Designing an antibody Fv against a Streptomyces DUF6233 protein

The target is a DUF6233 domain-containing protein from Streptomyces, with this sequence: MNELPPDPPRLRAILSHLDQQLATTETIATYLRLQREAVHRALTAADPAPTPQQRPQSPSRPKSAYISEQAIHQGHPLGCTVHVGGCVMATRPVTGLTAEEARGALSKDARFFHPCEFCRPDTALGILE

The starting Fv, its heavy chain (HC) and light chain (LC) each numbered sequentially: VH: QVQLQQSDAELVKPGASVKISCKASGYTFTSYRMHWAKQKPEQGLEWIGYIYPKNGDTKYNEKFKGKATLTADKSSSTAYMQLNSLTSEDSAVYFCKRGILPHWGQGTTLTVSS VL: DIQMTQSPASLSVSVGETVTITCRASENIDNRVAWYQQKQGKSPQLLVYAANNLQDGVPSRFSGSGSGTQYSLKINSLQSEDFGSYYCQHIDDTLLTFGGGTRLEIK

Backbone model:
């Protein structure tokens, strides 16, 4: 690992490659954190009722400015749709996002995070295309 | 406002190819998938596929793989559908449609002469 | 792939009657359904989205309902301008699937 070439051109090529690998890994890590959060929420919803004072009457939806919805469809298991909070097109369970988290998801990795075509969270966040 | 203007009706011979265009205006072309649908006379709508102009991604109904090829030109805000090896079964009206929003092109009638 | 089965295929009714058109999905689609009206020679026009949200400008005599695998479009007090074809559609980011359609004839 410490046997690097001595010349700047090859060092720059190696650095560029490593930077690309790091960006890819961070995107995957973000996706996995969101998936992990969805699993934790599902586990909470499936647990036996611990106290009688809790009465869920509607789907468990965070009251966040933005939300991430996991796509469930055949043939496309990867990816999330980001919505503005309260979007009617978010019909499945969702994970809450802050504006900073939503902006990061949509601006850093559009291959994994897609803006909802109906509510346009990218426009609401000021993201230029 | 939002407009999807499709190319004119086509009359073509069997075995030929045709390329139908859908020029978008009044919105950010790269922000929405462009879908295509087929409708034979007095029959229902069939989804052909989409192209996402932002990144060039396509998806096709299996029935239309090999028949249809979807492309997009960001610089002219125009989506295209090419249909190959035409037969009389390809005679239909073809629509472009922007995503899940209520915007459809006016339709392009394709007639394949027998 | 998700299949949408629409019924009836055709219906002949009088002005003023109430009509219900149904659409059954091959699996739960979580209210991801839209309804369209298509007049002959025209493009489809959106009536209802996300199962029960009425599109702006659509008369209140139209309504959508349902959940899971079964969804309906209801037209109260049918008007002569309501004749034409009606389609349900599953809405997905990667797939769009249309029902077979219902031809509504007014007599």
């Amino acid at each position: 690992m410490n046997e690097l070439p001595p010349d700047p051109p090859r060092l720059r090529a190696i650095l560029s490659h490593l930077d690309q690998q790091l960006a890819t890994t961070e995107t995957i890590a973000t996706y996995l954190r969101l998936q992990r959060e969805a699993v934790h929420r599902a586990l909470t919803a499936a647990d036996p009722a611990p106290t009688p004072q809790q009465r869920p009457q509607s789907p468990s939806r965070p009251k966040s400015a933005y939300i991430s919805e996991q796509a469930i469809h055949q043939g496309h298991p990867l990816g999330c749709t980001v919505h503005v909070g309260g979007c009617v097109m978010a019909t499945r369970p969702v994970t809450g996002l802050t504006a900073e988290e939503a902006r990061g998801a949509l601006s850093k990795d559009a291959r994994f995070f897609h803006p909802c075509e109906f509510c346009r969270p990218d426009t609401a966040l000021g993201i230029l295309e | 406002q939002v407009q999807l203007q499709q190319s004119d009706a086509e009359l073509v011979k069997p075995g030929a190819s045709v390329k139908i265009s859908c020029k978008a205006s009044g919105y950010t072309f790269t922000s929405y998938r462009m879908h295509w649908a087929k409708q034979k006379p007095e029959q229902g709508l069939e989804w052909i596929g989409y192209i996402y102009p932002k990144n060039g991604d396509t998806k096709y109904n299996e029935k239309f793989k090999g028949k249809a090829t979807l492309t997009a030109d960001k610089s002219s805000s125009t989506a295209y559908m090419q249909l190959n090896s035409l037969t009389s079964e390809d005679s239909a009206v073809y629509f472009c449609k922007r995503g899940i929003l209520p915007h459809w092109g006016q339709g392009t009638t394709l007639t394949v002469s027998s | 792939d998700i299949q949408m089965t629409q019924s009836p295929a055709s219906l002949s009714v009088s002005v003023g009657e109430t009509v219900t058109i149904t659409c059954r999905a091959s699996e739960n689609i979580d209210n991801r359904v839209a309804w369209y009206q298509q007049k002959q020679g025209k493009s489809p026009q959106l009536l209802v989205y996300a199962a029960n949200n009425l599109q702006d400008g659509v008369p209140s005599r139209f309504s959508g309902s349902g959940s899971g695998t079964q969804y309906s479009l209801k037209i109260n007090s049918l008007q002569s301008e309501d004749f034409g074809s009606y389609y349900c559609q599953h809405i997905d980011d990667t797939l769009l699937t249309f029902g077979g359609g219902t031809r509504l004839e007014i007599k």

Every structure and binding effect here is computed from predicted complexes, and none is measured.

1. What does LC Y49I do to a framework tyrosine that rests against target V88 and F118? Predicted binding is about the same, so the starting design remains the current lead. The isoleucine keeps both contacts and adds target M89, while LC R32 loses a hydrogen bond to target T91. This greasy patch seems to accept a hydrophobic side chain without a ring.

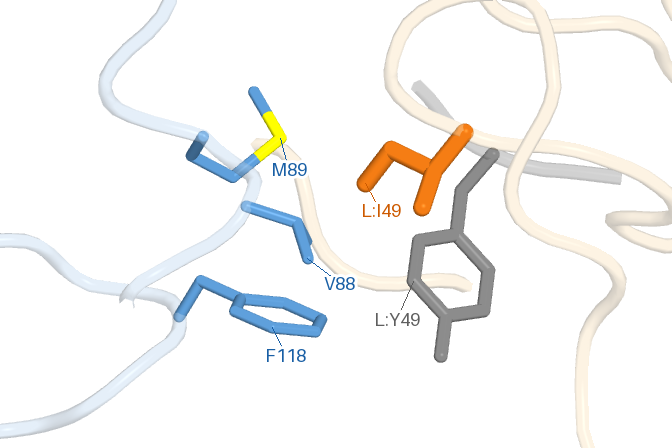
LC Y49I beside target V88, M89 and F118, with the old side chain gray, the new one orange and target residues blue. These views use one predicted model apiece and draw its polar contacts as dashes; the discussion ignores those that don't recur across predictions.

2. In CDR-L1, LC R32 forms a salt bridge with target E69, hydrogen-bonds to T91 and lies against R92. How does LC R32N fare? It is expected to be a far weaker binder and is dropped. No reliable complex emerges, plausibly because asparagine has neither the reach nor the charge to pair with E69.

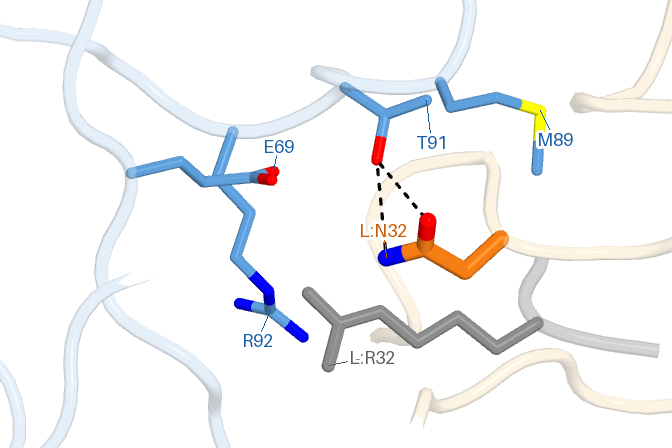
LC R32N with target E69, M89, T91 and R92.

3. What about HC G99D + LC R32T, which replaces the same arginine along with a CDR-H3 glycine that grazes target E117? The pair is computed to be strongly unfavorable, and the starting design stays. Again the binding mode is uncertain. Threonine cannot supply the salt bridge, and aspartate may repel E117, but their effects cannot be separated.

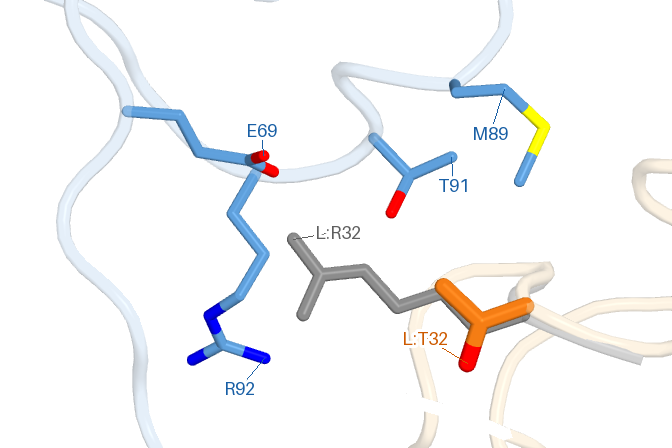
LC R32T, laid onto the earlier design's pose, with target E69, M89, T91 and R92.

4. HC S31 bonds through its backbone to target R120, LC R32 pairs with target E69, and LC D93 brushes target T81. What follows from HC S31G + LC R32K + LC D93H? The modelled interface improves, making this the current lead. In a shifted pose, the glycine keeps the backbone bond. The lysine retains E69 and bonds to the backbone of target M89, despite sitting near the positive R92. The histidine bonds to T81 and meets target H114. Preserving the charge while adding contacts may explain the gain, though no mutation is isolated.

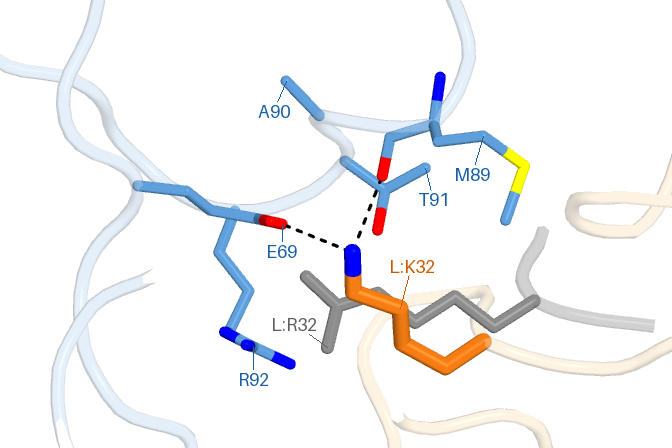
LC R32K with target E69, M89, A90, T91 and R92.

5. Where does HC Y32N + LC K32H + LC T94P take us? The tyrosine lies against target E117 and R120, the lysine holds target E69, and the threonine now has no lasting contact. The modelled interface deteriorates sharply, so all are discarded. The asparagine bonds to R120 but leaves E117, and the proline touches nothing consistently. Histidine, shorter and mostly neutral, bonds to target M89 and T91 but loses E69, a likely part of the cost.

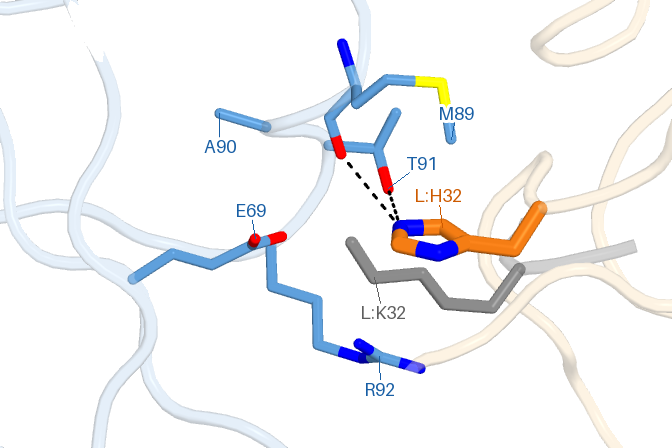
LC K32H with target E69, M89, A90, T91 and R92.

6. In CDR-L3, LC D92 skims target I72, L78 and R92, while LC L96 has no steady partner. Does LC D92L + LC L96W matter? The variant is expected to be a stronger binder and becomes the current lead. Neither new residue makes a persistent target contact, but HC I100 settles against target E117, LC Y49 gains M89, and LC H93 trades H114 for C116. The benefit may be indirect, through loop shape.

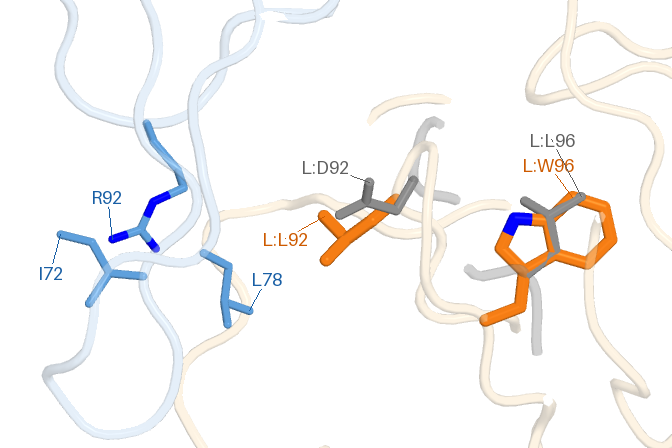
LC D92L + LC L96W with target I72, L78 and R92.

7. How does HC T30V + HC Y32F + HC G99S + LC A50V compare? The tyrosine contacts target E117 and R120. The others make only glancing contact: the threonine with E129, the glycine with E117, and the alanine with V88, M89 and T91. The set is computed to be unfavorable and is left behind. Phenylalanine keeps the tyrosine's partners, serine bonds to E117, and LC V50 meets M89, while HC V30 makes no steady contact. However, HC I100 loses its backbone bond and packing with E117, which may outweigh the additions.

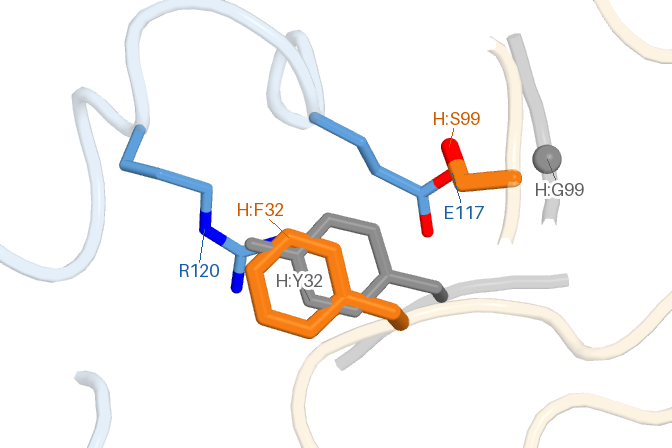
HC Y32F + HC G99S with target E117 and R120.

8. HC R33 bonds to target H114 and holds E117 by salt bridge and backbone bond. LC H93 touches target C116 and E117, bonding to the latter's backbone. What happens with HC R33K + LC H93N? A weaker binder is expected, so the current lead stands. The lysine keeps only the backbone bond, and the asparagine bonds to target T81 instead. Both changes loosen the hold around E117, suggesting that similar charge or polarity is not enough.

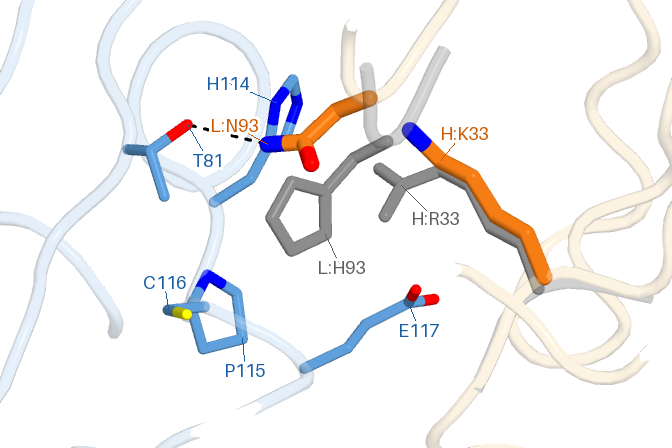
LC H93N + HC R33K with target T81, H114, P115, C116 and E117.

9. Consider HC T30N + HC Y32N + LC Y49L, where the threonine grazes target E129, the HC tyrosine meets E117 and R120, and the LC tyrosine covers M89 and F118. Which way does it go? The modelled interface deteriorates greatly, and the variant is set aside. HC N30 and LC L49 preserve the old contacts. HC N32 again bonds to R120 and gives up E117, and LC H93 lets go of target C116 and E117. HC Y32N is a suspect, as in round 5, but is not tested alone.

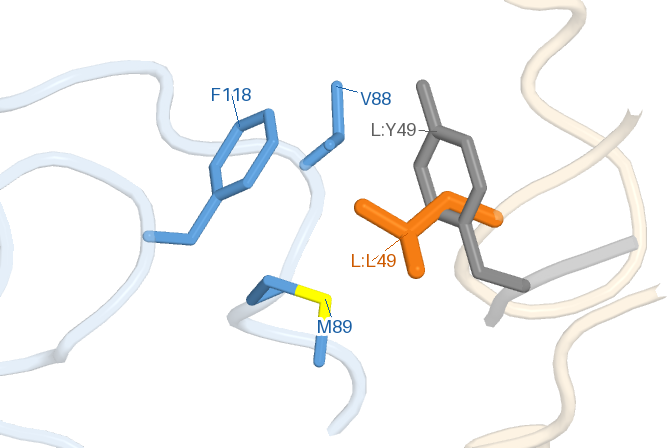
LC Y49L with target V88, M89 and F118.

10. What would you predict for HC T30G + HC G99H + LC K32Q? The first two sites lightly touch target E129 and E117 respectively, while the lysine engages E69, M89, T91 and R92. The combination is computed to be highly unfavorable and is not kept. The new glycine has no steady contact. The histidine reaches E117, but HC I100 loses it. Glutamine merely brushes T91 and R92, further suggesting that LC position 32 needs a positive charge.

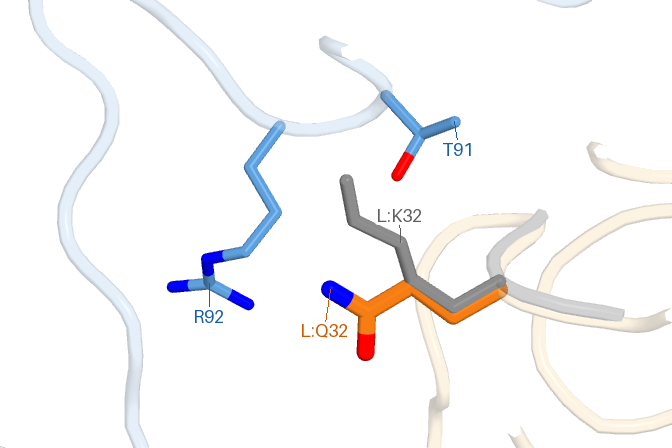
LC K32Q with target T91 and R92, the old binder laid onto the new pose.

11. HC Y32 lies against target E117 and R120. LC D30 has a salt bridge to target R92 and a backbone bond to T91, while LC V33 and LC I91 lack stable contacts. What comes of HC Y32D + LC D30Y + LC V33L + LC I91E? A stronger binder is expected, and it takes over as the current lead. The aspartate forms a salt bridge with R120 and stays against E117 despite their like charges. The new tyrosine keeps the backbone bond and packing against R92, without the salt bridge. The other two remain out of steady contact, while HC T28 gains target L128. The R120 pairing may help, but the credit belongs to the set.

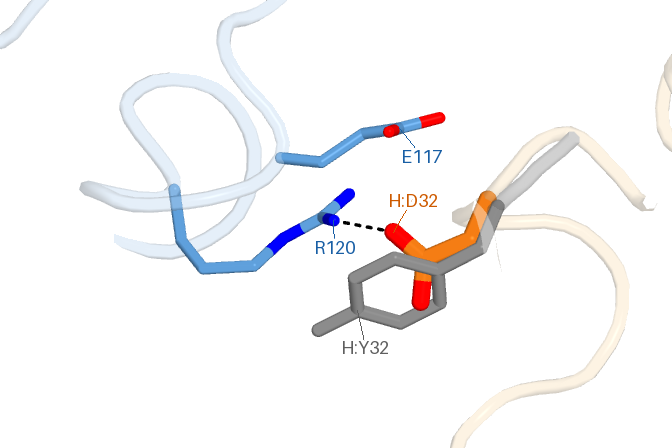
HC Y32D with target E117 and R120.

12. LC Y49 covers target M89 and F118, and LC L92 now nestles against target H73 and L78. How does the complex respond to LC Y49N + LC L92N? The modelled interface deteriorates severely, leaving the current lead in place. LC N49 keeps only M89, and LC N92 exchanges its packing for a hydrogen bond to target R92. Small polar amides appear poorly suited to these largely nonpolar surfaces.

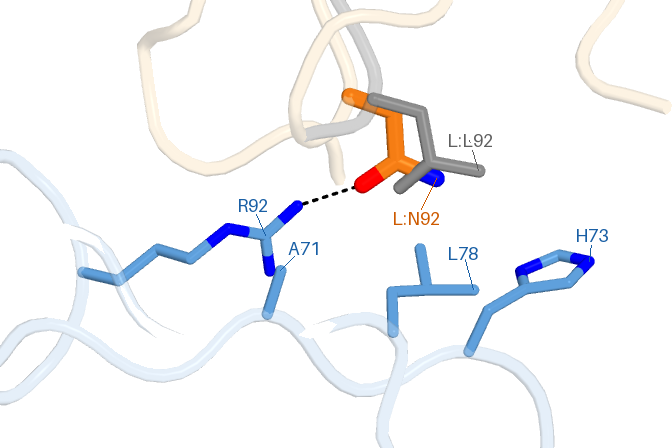
LC L92N with target A71, H73, L78 and R92.

13. LC N31 leans on target T91, so what does LC N31K change? It is computed to be roughly neutral and is not adopted. Lysine makes the same contact, and its charge finds no partner, which probably explains the indifference.

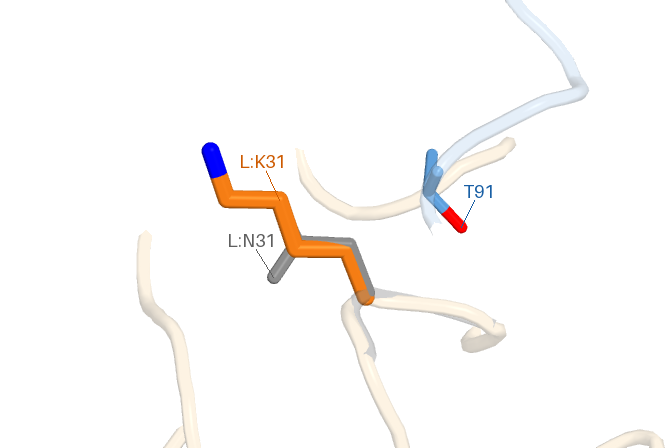
LC N31K with target T91, the old binder laid onto the new pose.

14. And HC T30Y + HC D32Y + LC N31R + LC Y49L? The threonine skims target E129, the aspartate pairs with R120 beside E117, the asparagine touches T91, and the tyrosine covers M89 and F118. The modelled interface holds about level, and so does not displace the current lead. HC Y30 bonds to the E129 backbone and takes over target L128 from HC T28. HC Y32 touches E117 and R120 without a salt bridge, and both LC replacements keep their sites' contacts. Gains and losses may cancel.

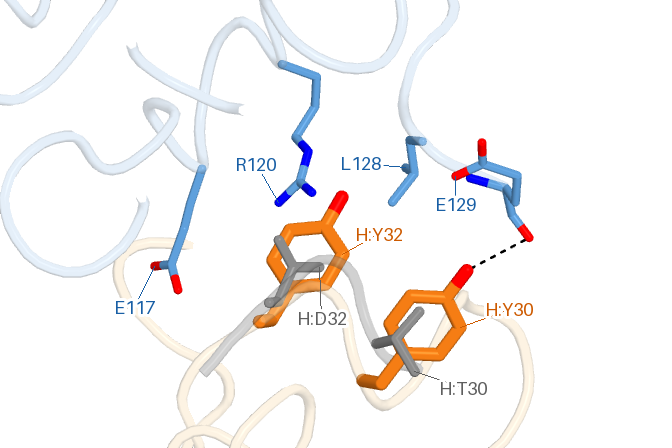
HC D32Y + HC T30Y with target E117, R120, L128 and E129.

15. What is the effect of HC G31P + HC R33Y + HC Y52L + LC A50H? The glycine's backbone bonds to target R120, and the arginine engages H114 and E117. The tyrosine grazes P115, and the alanine grazes V88, M89 and T91. This variant is expected to be a much weaker binder and goes no further. With no trustworthy complex, the cause is unclear, though proline could distort CDR-H1 while tyrosine removes the arginine's charge.

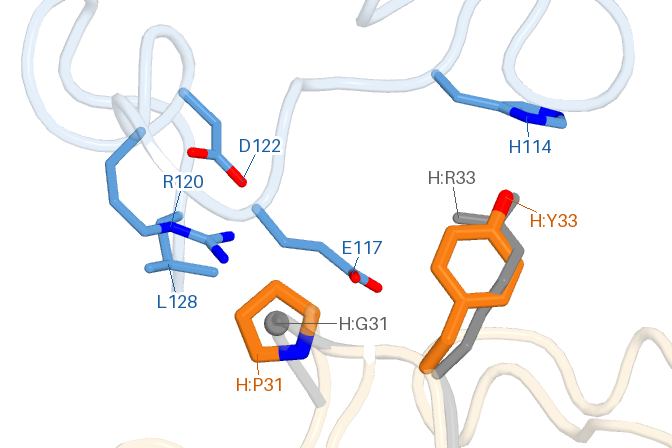
HC R33Y + HC G31P, laid onto the earlier design's pose, with target H114, E117, R120, D122 and L128.

16. HC Y52 only brushes target P115, whereas LC Y30 rests on target R92 and bonds through its backbone to T91. What does HC Y52W + LC Y30G bring? The exchange is computed to be unfavorable, and the current lead is retained. Tryptophan makes fuller contact with P115. Glycine keeps the backbone bond but has no side chain to lay against R92, a loss that may exceed the gain.

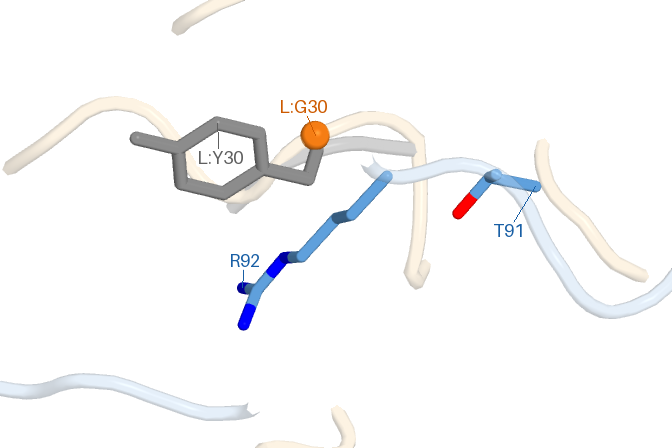
LC Y30G with target T91 and R92.

17. LC T94 makes only faint contact with target H114. Does LC T94G make a difference? The modelled interface improves, and this becomes the current lead. Glycine has no steady contact itself, but HC Y52 now meets H114 and HC D57 forms a salt bridge with target R111. HC R33 loses its hydrogen bond to H114, and HC L101 leaves target F118. A smaller, more flexible residue may let CDR-H2 settle closer.

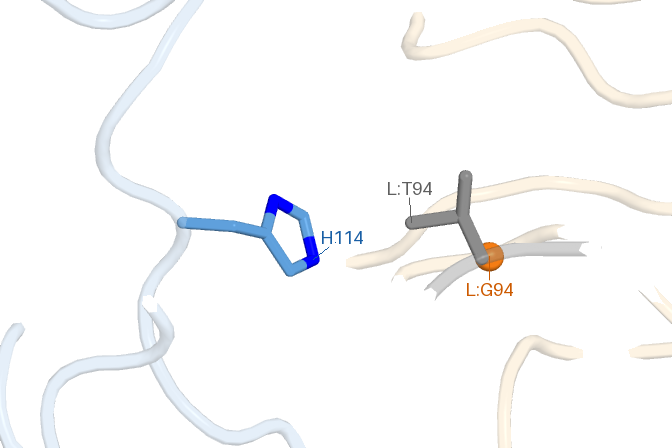
LC T94G with target H114.

The best design overall comes from round 17 and is expected to be a far stronger binder than the start, with a confidently predicted interface. It carries HC S31G + Y32D and LC D30Y + R32K + V33L + I91E + D92L + D93H + T94G + L96W.

Its sequence is: VH: QVQLQQSDAELVKPGASVKISCKASGYTFTGDRMHWAKQKPEQGLEWIGYIYPKNGDTKYNEKFKGKATLTADKSSSTAYMQLNSLTSEDSAVYFCKRGILPHWGQGTTLTVSS VL: DIQMTQSPASLSVSVGETVTITCRASENIYNKLAWYQQKQGKSPQLLVYAANNLQDGVPSRFSGSGSGTQYSLKINSLQSEDFGSYYCQHELHGLWTFGGGTRLEIK

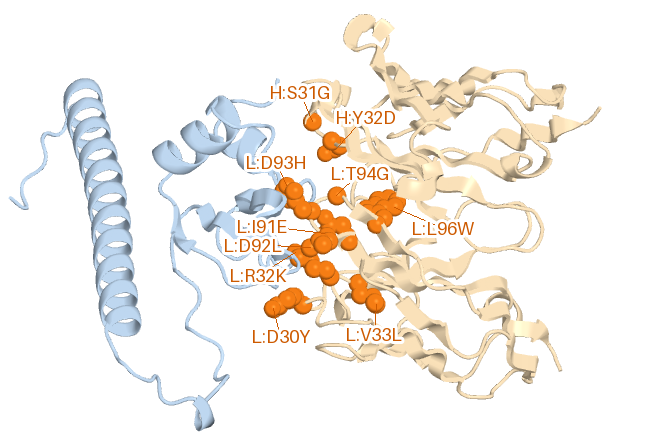
The whole final complex, with the target pale blue, the binder pale orange and side chains that differ from the start as orange spheres.

So what does this target want? The predictions most consistently favor a long, positive side chain, lysine or arginine, at LC 32 to pair with target E69. They also favor holding the target's H114 to R120 stretch with arginine at HC 33, the backbone bond from HC I100 to E117, and aspartate or tyrosine at HC 32.

Around these anchors, they favor hydrophobic side chains at LC 49, against target M89 and F118, and at LC 92, against target H73 and L78. Tyrosine at LC 30 covers target R92, histidine at LC 93 bonds to target T81, and glycine at LC 94 appears to help indirectly. LC 31 seems tolerant.

The predictions argue against short or neutral residues at LC 32. Less certainly, because these mutations come only in combinations, they disfavor replacing HC R33 or HC G99, putting asparagine at HC 32, LC 49 or LC 92, and removing the side chain at LC 30.